Designing a minibinder against a pRiA4b ORF-3 family protein

The starting design is a 70-residue helical minibinder, and its target is a plasmid pRiA4b ORF-3 family protein from Clostridium estertheticum.

Target sequence: MRFALLCCKVSLRKGTWSKIQLSAHETLHDLHILIQQAFEFDDDHMYPLFMDGKPWSKNEFKCPIDYEGPCSDEVEIGELDLSEKQNSLYIFDYGDRWQFNIEVFEMKNEGND

Starting binder: NSPEEKKRRKKIARKKAKEIAKEIEKKGIKGKKERLKFMKKKAEEVMEEEGLDYEGDYYRLLYLIGKRLP

Backbone model:
Amino acid sequence: MRFALLCCKVSLRKGTWSKIQLSAHETLHDLHILIQQAFEFDDDHMYPLFMDGKPWSKNEFKCPIDYEGPCSDEVEIGELDLSEKQNSLYIFDYGDRWQFNIEVFEMKNEGND
Amino acid sequence: NSPEEKKRRKKIARKKAKEIAKEIEKKGIKGKKERLKFMKKKAEEVMEEEGLDYEGDYYRLLYLIGKRLP
Repeated sequence: MRFALLCCKVSLRKGTWSKIQLSAHETLHDLHILIQQAFEFDDDHMYPLFMDGKPWSKNEFKCPIDYEGPCSDEVEIGELDLSEKQNSLYIFDYGDRWQFNIEVFEMKNEGND
Repeated sequence: NSPEEKKRRKKIARKKAKEIAKEIEKKGIKGKKERLKFMKKKAEEVMEEEGLDYEGDYYRLLYLIGKRLP
């Protein structure tokens, strides 16, 4: 585990964004919940995440109802090979396809020596 | 699609998802694969019964059913 806290900027469009902080022990599903809360959605549709920022890439994490994984609730943020300035894609609602860019802007390490 | 129609579709989905989740539990369907197969069948039936042809309503049903199951 390379970091204790992940700080990201989640953007739907210019002027519509939120900054979110997660523990390295929280999951991608926890990130999804935080995004839903920040943008006042009802958590009522499926969502994939693409950690390489490329839609439909093989670096896909699926919502928890999918049994063929990898699922977002089965992976902790600290298990991902994330870098500062990395951009990921979060798509919410298969029908309306709300697309959020997730930019990692800071990764805080715990106790180096 | 008016705001009123979108609200109506959400309300239908929540009600039907609750009913289907209870049915899954009563029938004792416990495997994830079997549950998803049953959920897909039931979601398709709801789409036909309610005259829904929007793909988003189908996936909303699947997600909401899954959220109500352990």

The binder's third helix lies along the target's acidic Asp42 to Met46 loop, presenting Tyr59, Arg60, Tyr63, Leu64 and Lys67. Its second helix rests on target Tyr67, while its Lys10 pairs with target Asp42. All structures and binding outcomes here come from computation, not measurement.

1. Problem: What is the predicted binding consequence of Tyr63 to Lys? Solution: Decline. The tyrosine hydrogen-bonds to target Asp43 and nestles against Asp44, His45, Met46 and Cys63. With lysine, no reliable bound arrangement emerges, suggesting that positive charge cannot replace the ring.

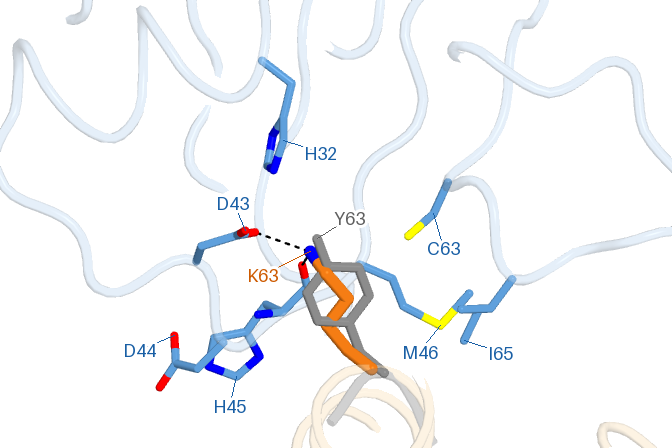
Tyr63 to Lys near target Asp43, His45 and Met46, with the old side chain gray, the new one orange and target residues blue. Dashes in these pictures mark polar contacts in a single prediction; only those that persist from model to model count as bonds in the text.

2. Problem: Does Tyr59 to Asp make a better or worse predicted binder? Solution: A far better one, and the new running best. Tyrosine only leans on target Met46 and Tyr94. Aspartate keeps those contacts and hydrogen-bonds to target His45 and the Met46 backbone, which probably outweighs repulsion from nearby Asp93. Binder Lys32 also gains a salt bridge to target Glu74.

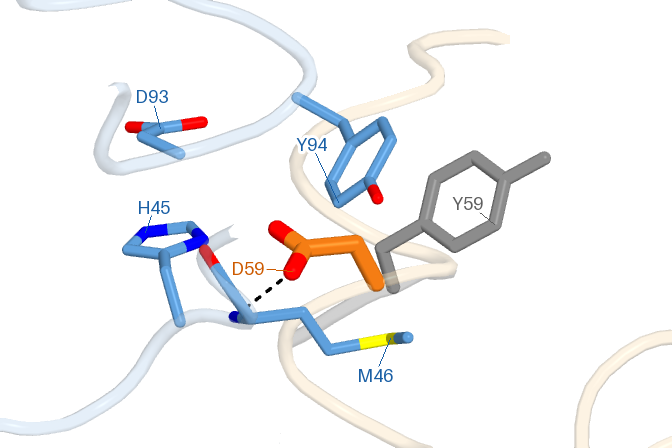
Tyr59 to Asp with target His45, Met46, Asp93 and Tyr94.

3. Problem: Suppose Lys10 becomes Tyr. Is binding predicted to drop? Solution: Yes, so lysine stays. Its salt bridge to target Asp42 gives way to a glancing contact with Asp44, and this acidic edge seems to prefer a positive partner.

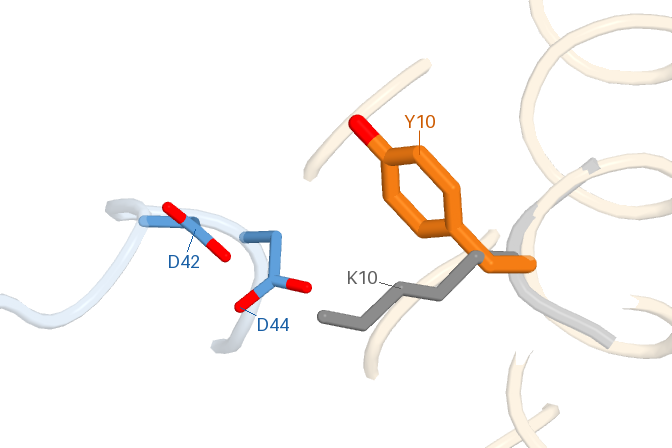
Lys10 to Tyr with target Asp42 and Asp44.

4. Problem: Is Tyr63 to Leu a predicted gain, loss or neutral change? Solution: A large loss. In the running best, tyrosine hydrogen-bonds to target His32 and Asp43 and covers much of the loop. Leucine reaches only Asp44 and His45. Like lysine, it lacks the broad ring and hydroxyl that apparently suit this site.

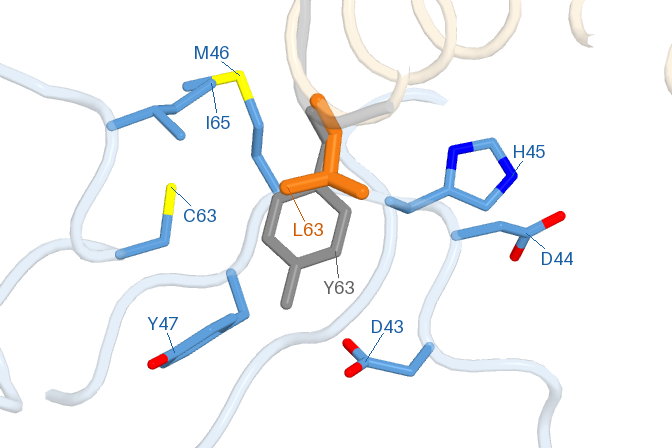
Tyr63 to Leu with target Asp43, Asp44, His45 and Met46.

5. Problem: What verdict describes the predicted effect of Glu55 to Tyr? Solution: Improvement, and the mutation is kept. Both side chains rest against target Tyr94, and tyrosine gives up a salt bridge to Arg97. The contacts do not explain the gain, though ring-against-ring packing may help.

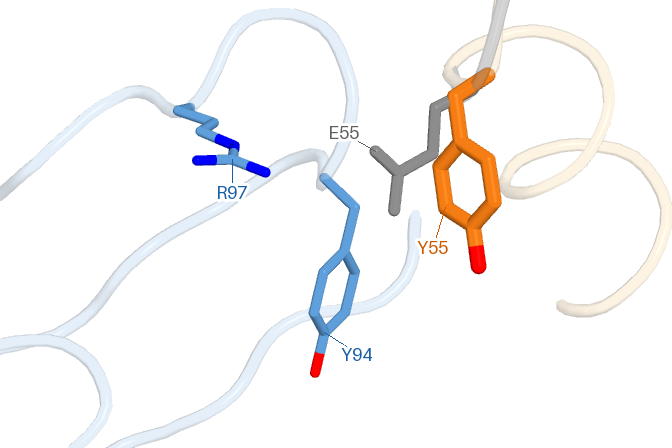
Glu55 to Tyr with target Tyr94 and Arg97.

6. Problem: Would you expect a better or worse binder from Glu5 to Asp? Solution: Neither; predicted binding stays comparable, and the running best is unchanged. This first-helix position makes no lasting target contact with either acid.

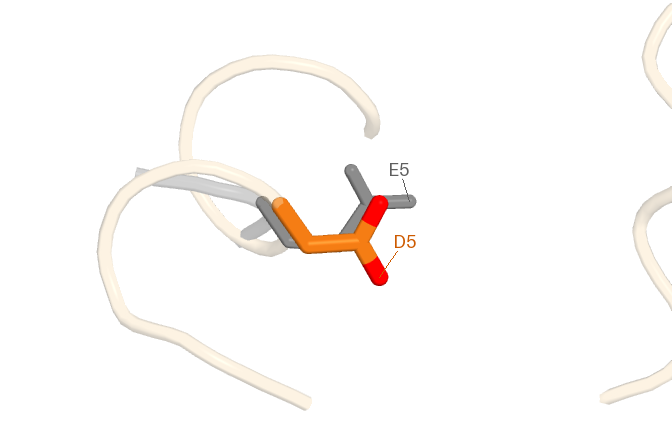
Glu5 to Asp, with no target residue close enough to draw.

7. Problem: Assume Glu5 to Asp, Glu44 to Lys, Tyr54 to His and Gly66 to Arg arrive together. Is binding predicted to drop? Solution: No, it is predicted to rise, and all four carry forward. Glycine only grazes target Ile65, whereas arginine lies against it and forms a salt bridge with Asp66, as binder Arg35 now does too. Histidine, in a binder loop, gives up tyrosine's contacts with target Gly95 and Asp96. Binder positions 5 and 44 stay off the interface. Arg66 is a plausible contributor, but no variant isolates it.

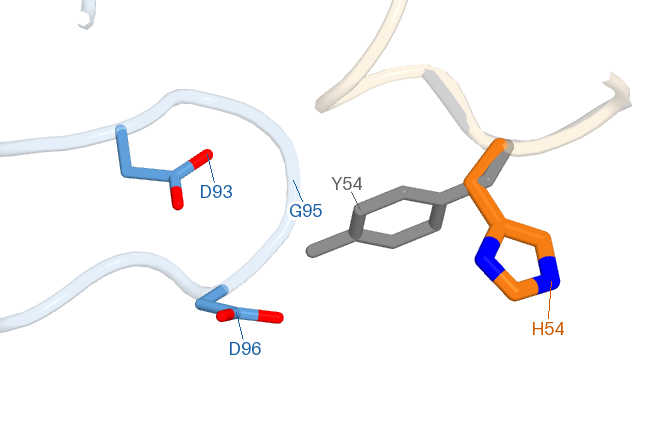
Tyr54 to His with target Asp93, Gly95 and Asp96.

8. Problem: Gain, loss or neutral: what is predicted for Leu62 to Arg? Solution: A large loss. Leucine on the third helix touches target Met46 and Ile65, while arginine keeps only Met46. Binder Gly56 and Asp59 also lose their hydrogen bonds to target His45. A long, charged side chain probably fits this hydrophobic patch poorly.

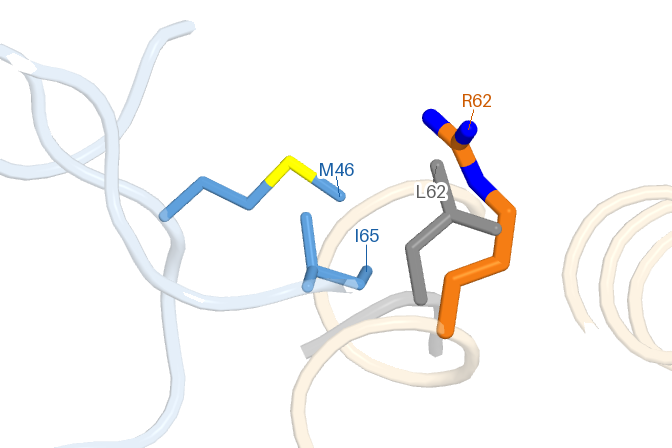
Leu62 to Arg with target Met46 and Ile65.

9. Problem: How would you sum up the predicted effect of Asp59 to Ser? Solution: Steep decline. Aspartate hydrogen-bonds to target His45 and the backbones of Met46 and Tyr94; serine merely touches Met46. Being small and polar is apparently not enough.

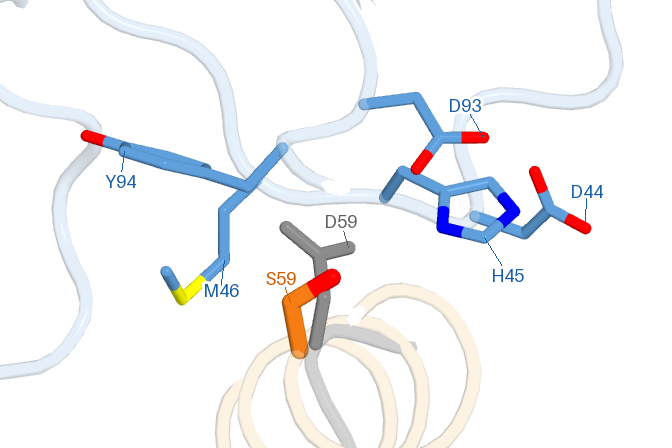
Asp59 to Ser with target His45, Met46 and Tyr94.

10. Problem: Do Pro3 to Leu, Arg35 to Leu, Gly56 to Thr and Leu62 to Arg together make a better or worse predicted binder? Solution: A far worse one. Position 3 stays clear of the target, but Leu35 gives up the salt bridge to target Asp66, Thr56 loses the backbone hydrogen bond to His45, and Arg62 again misses Ile65. That last mutation is very costly alone, so the others' shares are uncertain.

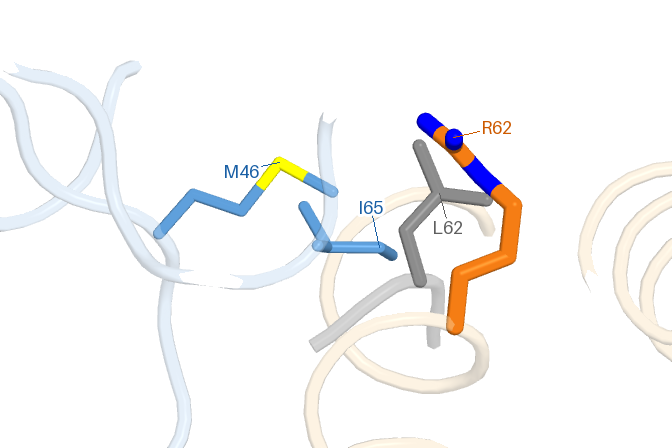
Leu62 to Arg in the combined variant, with target Met46 and Ile65.

11. Problem: If Asp59 becomes Ile, is binding predicted to drop? Solution: Yes, sharply, and the binder finds no convincing placement. Isoleucine's side chain cannot hydrogen-bond to target His45 or the neighboring backbone. Together with tyrosine and serine, it points to a need for aspartate's compact carboxylate.

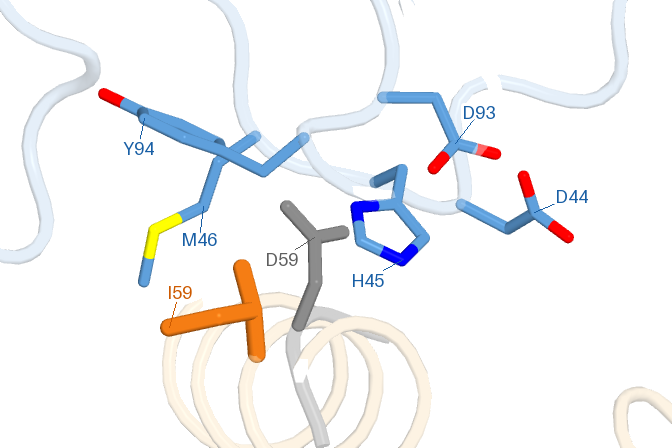
Asp59 to Ile with target His45, Met46 and Tyr94.

12. Problem: Which predicted label fits the combination of Lys33 to Phe, Leu36 to Met, Gly56 to Pro and Arg66 to Trp: gain, loss or neutral? Solution: Loss, and a large one. The new side chains all find target surface, including Tyr67, Ile65 and Gly95. However, salt bridges to target Glu68 and Asp66 disappear, as does the backbone hydrogen bond to His45, which proline cannot donate. Trading polar contacts for hydrophobic ones may be the cause, though no single mutation can be blamed.

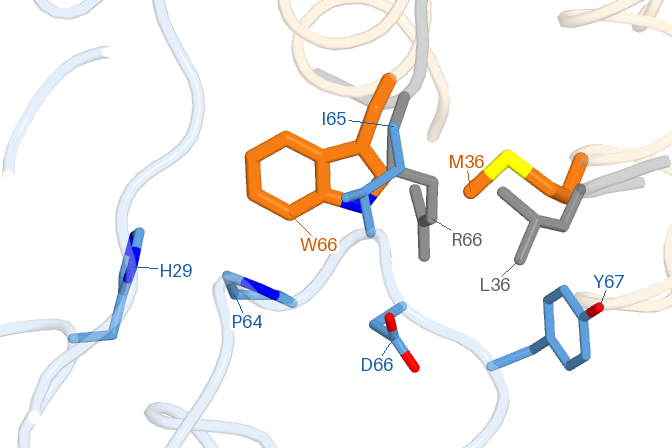
Arg66 to Trp and Leu36 to Met with target His29, Pro64, Ile65, Asp66 and Tyr67.

13. Problem: What does Lys67 to Tyr do to predicted binding? Solution: Decline. Lysine, at the end of the third helix, forms a salt bridge with target Asp43 and hydrogen-bonds to its backbone. Tyrosine holds no persistent contact, presumably because it lacks that flexible, charged tip.

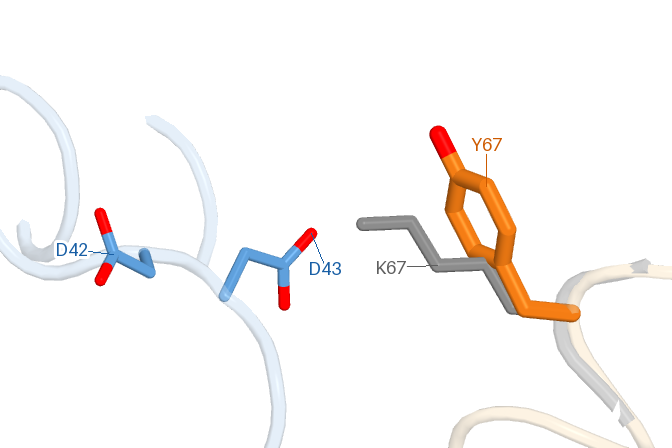
Lys67 to Tyr with target Asp42 and Asp43.

14. Problem: Is the binder expected to be better or worse with Arg35 to Tyr? Solution: Worse. The salt bridge from the second helix to target Asp66 goes, and tyrosine offers nothing lasting in return. Binder Lys32 and Leu36 also leave Asp66, so arginine may help seat this helix.

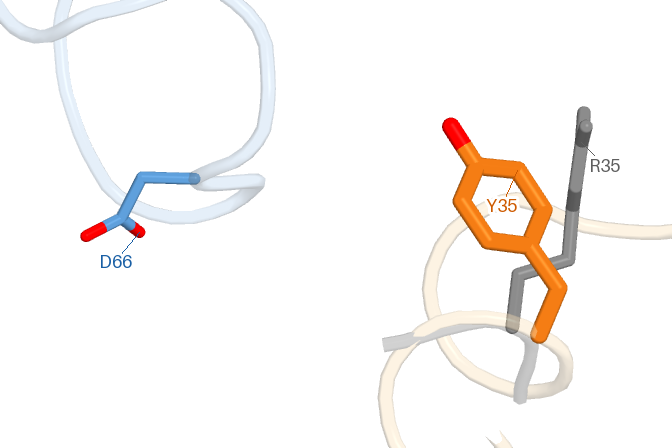
Arg35 to Tyr with target Asp66.

15. Problem: Assume Lys32 to Arg, Asp59 to Tyr, Arg60 to Leu and Tyr63 to Gln are introduced. Is binding predicted to drop? Solution: Yes, greatly, with no trustworthy bound structure. The original residues at 59, 60 and 63 all grip target His45, and Arg60 also pairs with Asp44; binder Lys32 rests on target Asp66. Undoing the earlier gain at 59 probably contributes, but the effects cannot be separated.

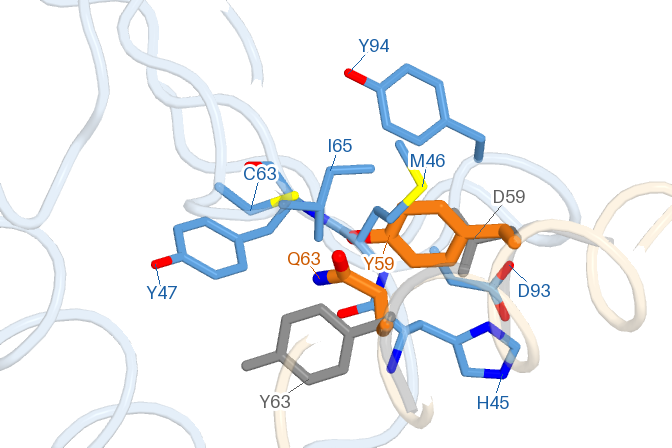
Tyr63 to Gln and Asp59 to Tyr, laid onto the earlier design's pose, with target His45, Met46, Cys63 and Tyr94.

16. Problem: Should Lys33 to Leu be labelled a predicted gain, loss or neutral change? Solution: Loss. Lysine forms a salt bridge with target Glu68, whereas leucine settles against Tyr67. Binder Arg35 loses its bridge to target Asp66 as well, suggesting that charge helps position the second helix.

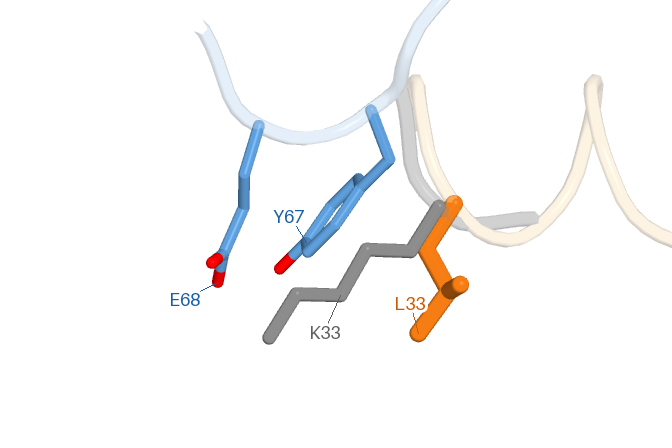
Lys33 to Leu with target Tyr67 and Glu68.

The overall best is variant 7, predicted to bind far better than the start. It carries Glu5 to Asp, Glu44 to Lys, Tyr54 to His, Glu55 to Tyr, Tyr59 to Asp and Gly66 to Arg.

Final binder: NSPEDKKRRKKIARKKAKEIAKEIEKKGIKGKKERLKFMKKKAKEVMEEEGLDHYGDYDRLLYLIRKRLP

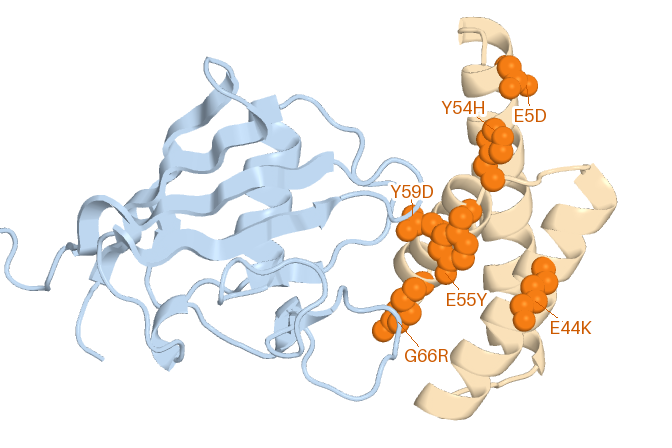
The final complex, with the target pale blue, the binder pale orange and side chains that differ from the start as orange spheres.

The predictions favor an interface centered on the binder's third helix: aspartate at 59 to hydrogen-bond with target His45 and nearby backbone, tyrosine at 63 to span the loop, leucine at 62 against target Met46 and Ile65, and tyrosine at 55 beside target Tyr94. Around this core they favor positive side chains, with binder Lys10, Lys67, Arg35 and Lys33 meeting target Asp42, Asp43, Asp66 and Glu68, respectively. Binder Gly56, Arg60 and Arg66 also look useful, though they are changed only in combinations. The changes to avoid are replacing Asp59 or Tyr63, putting arginine at 62, and trading those salt bridges for aromatic or hydrophobic side chains.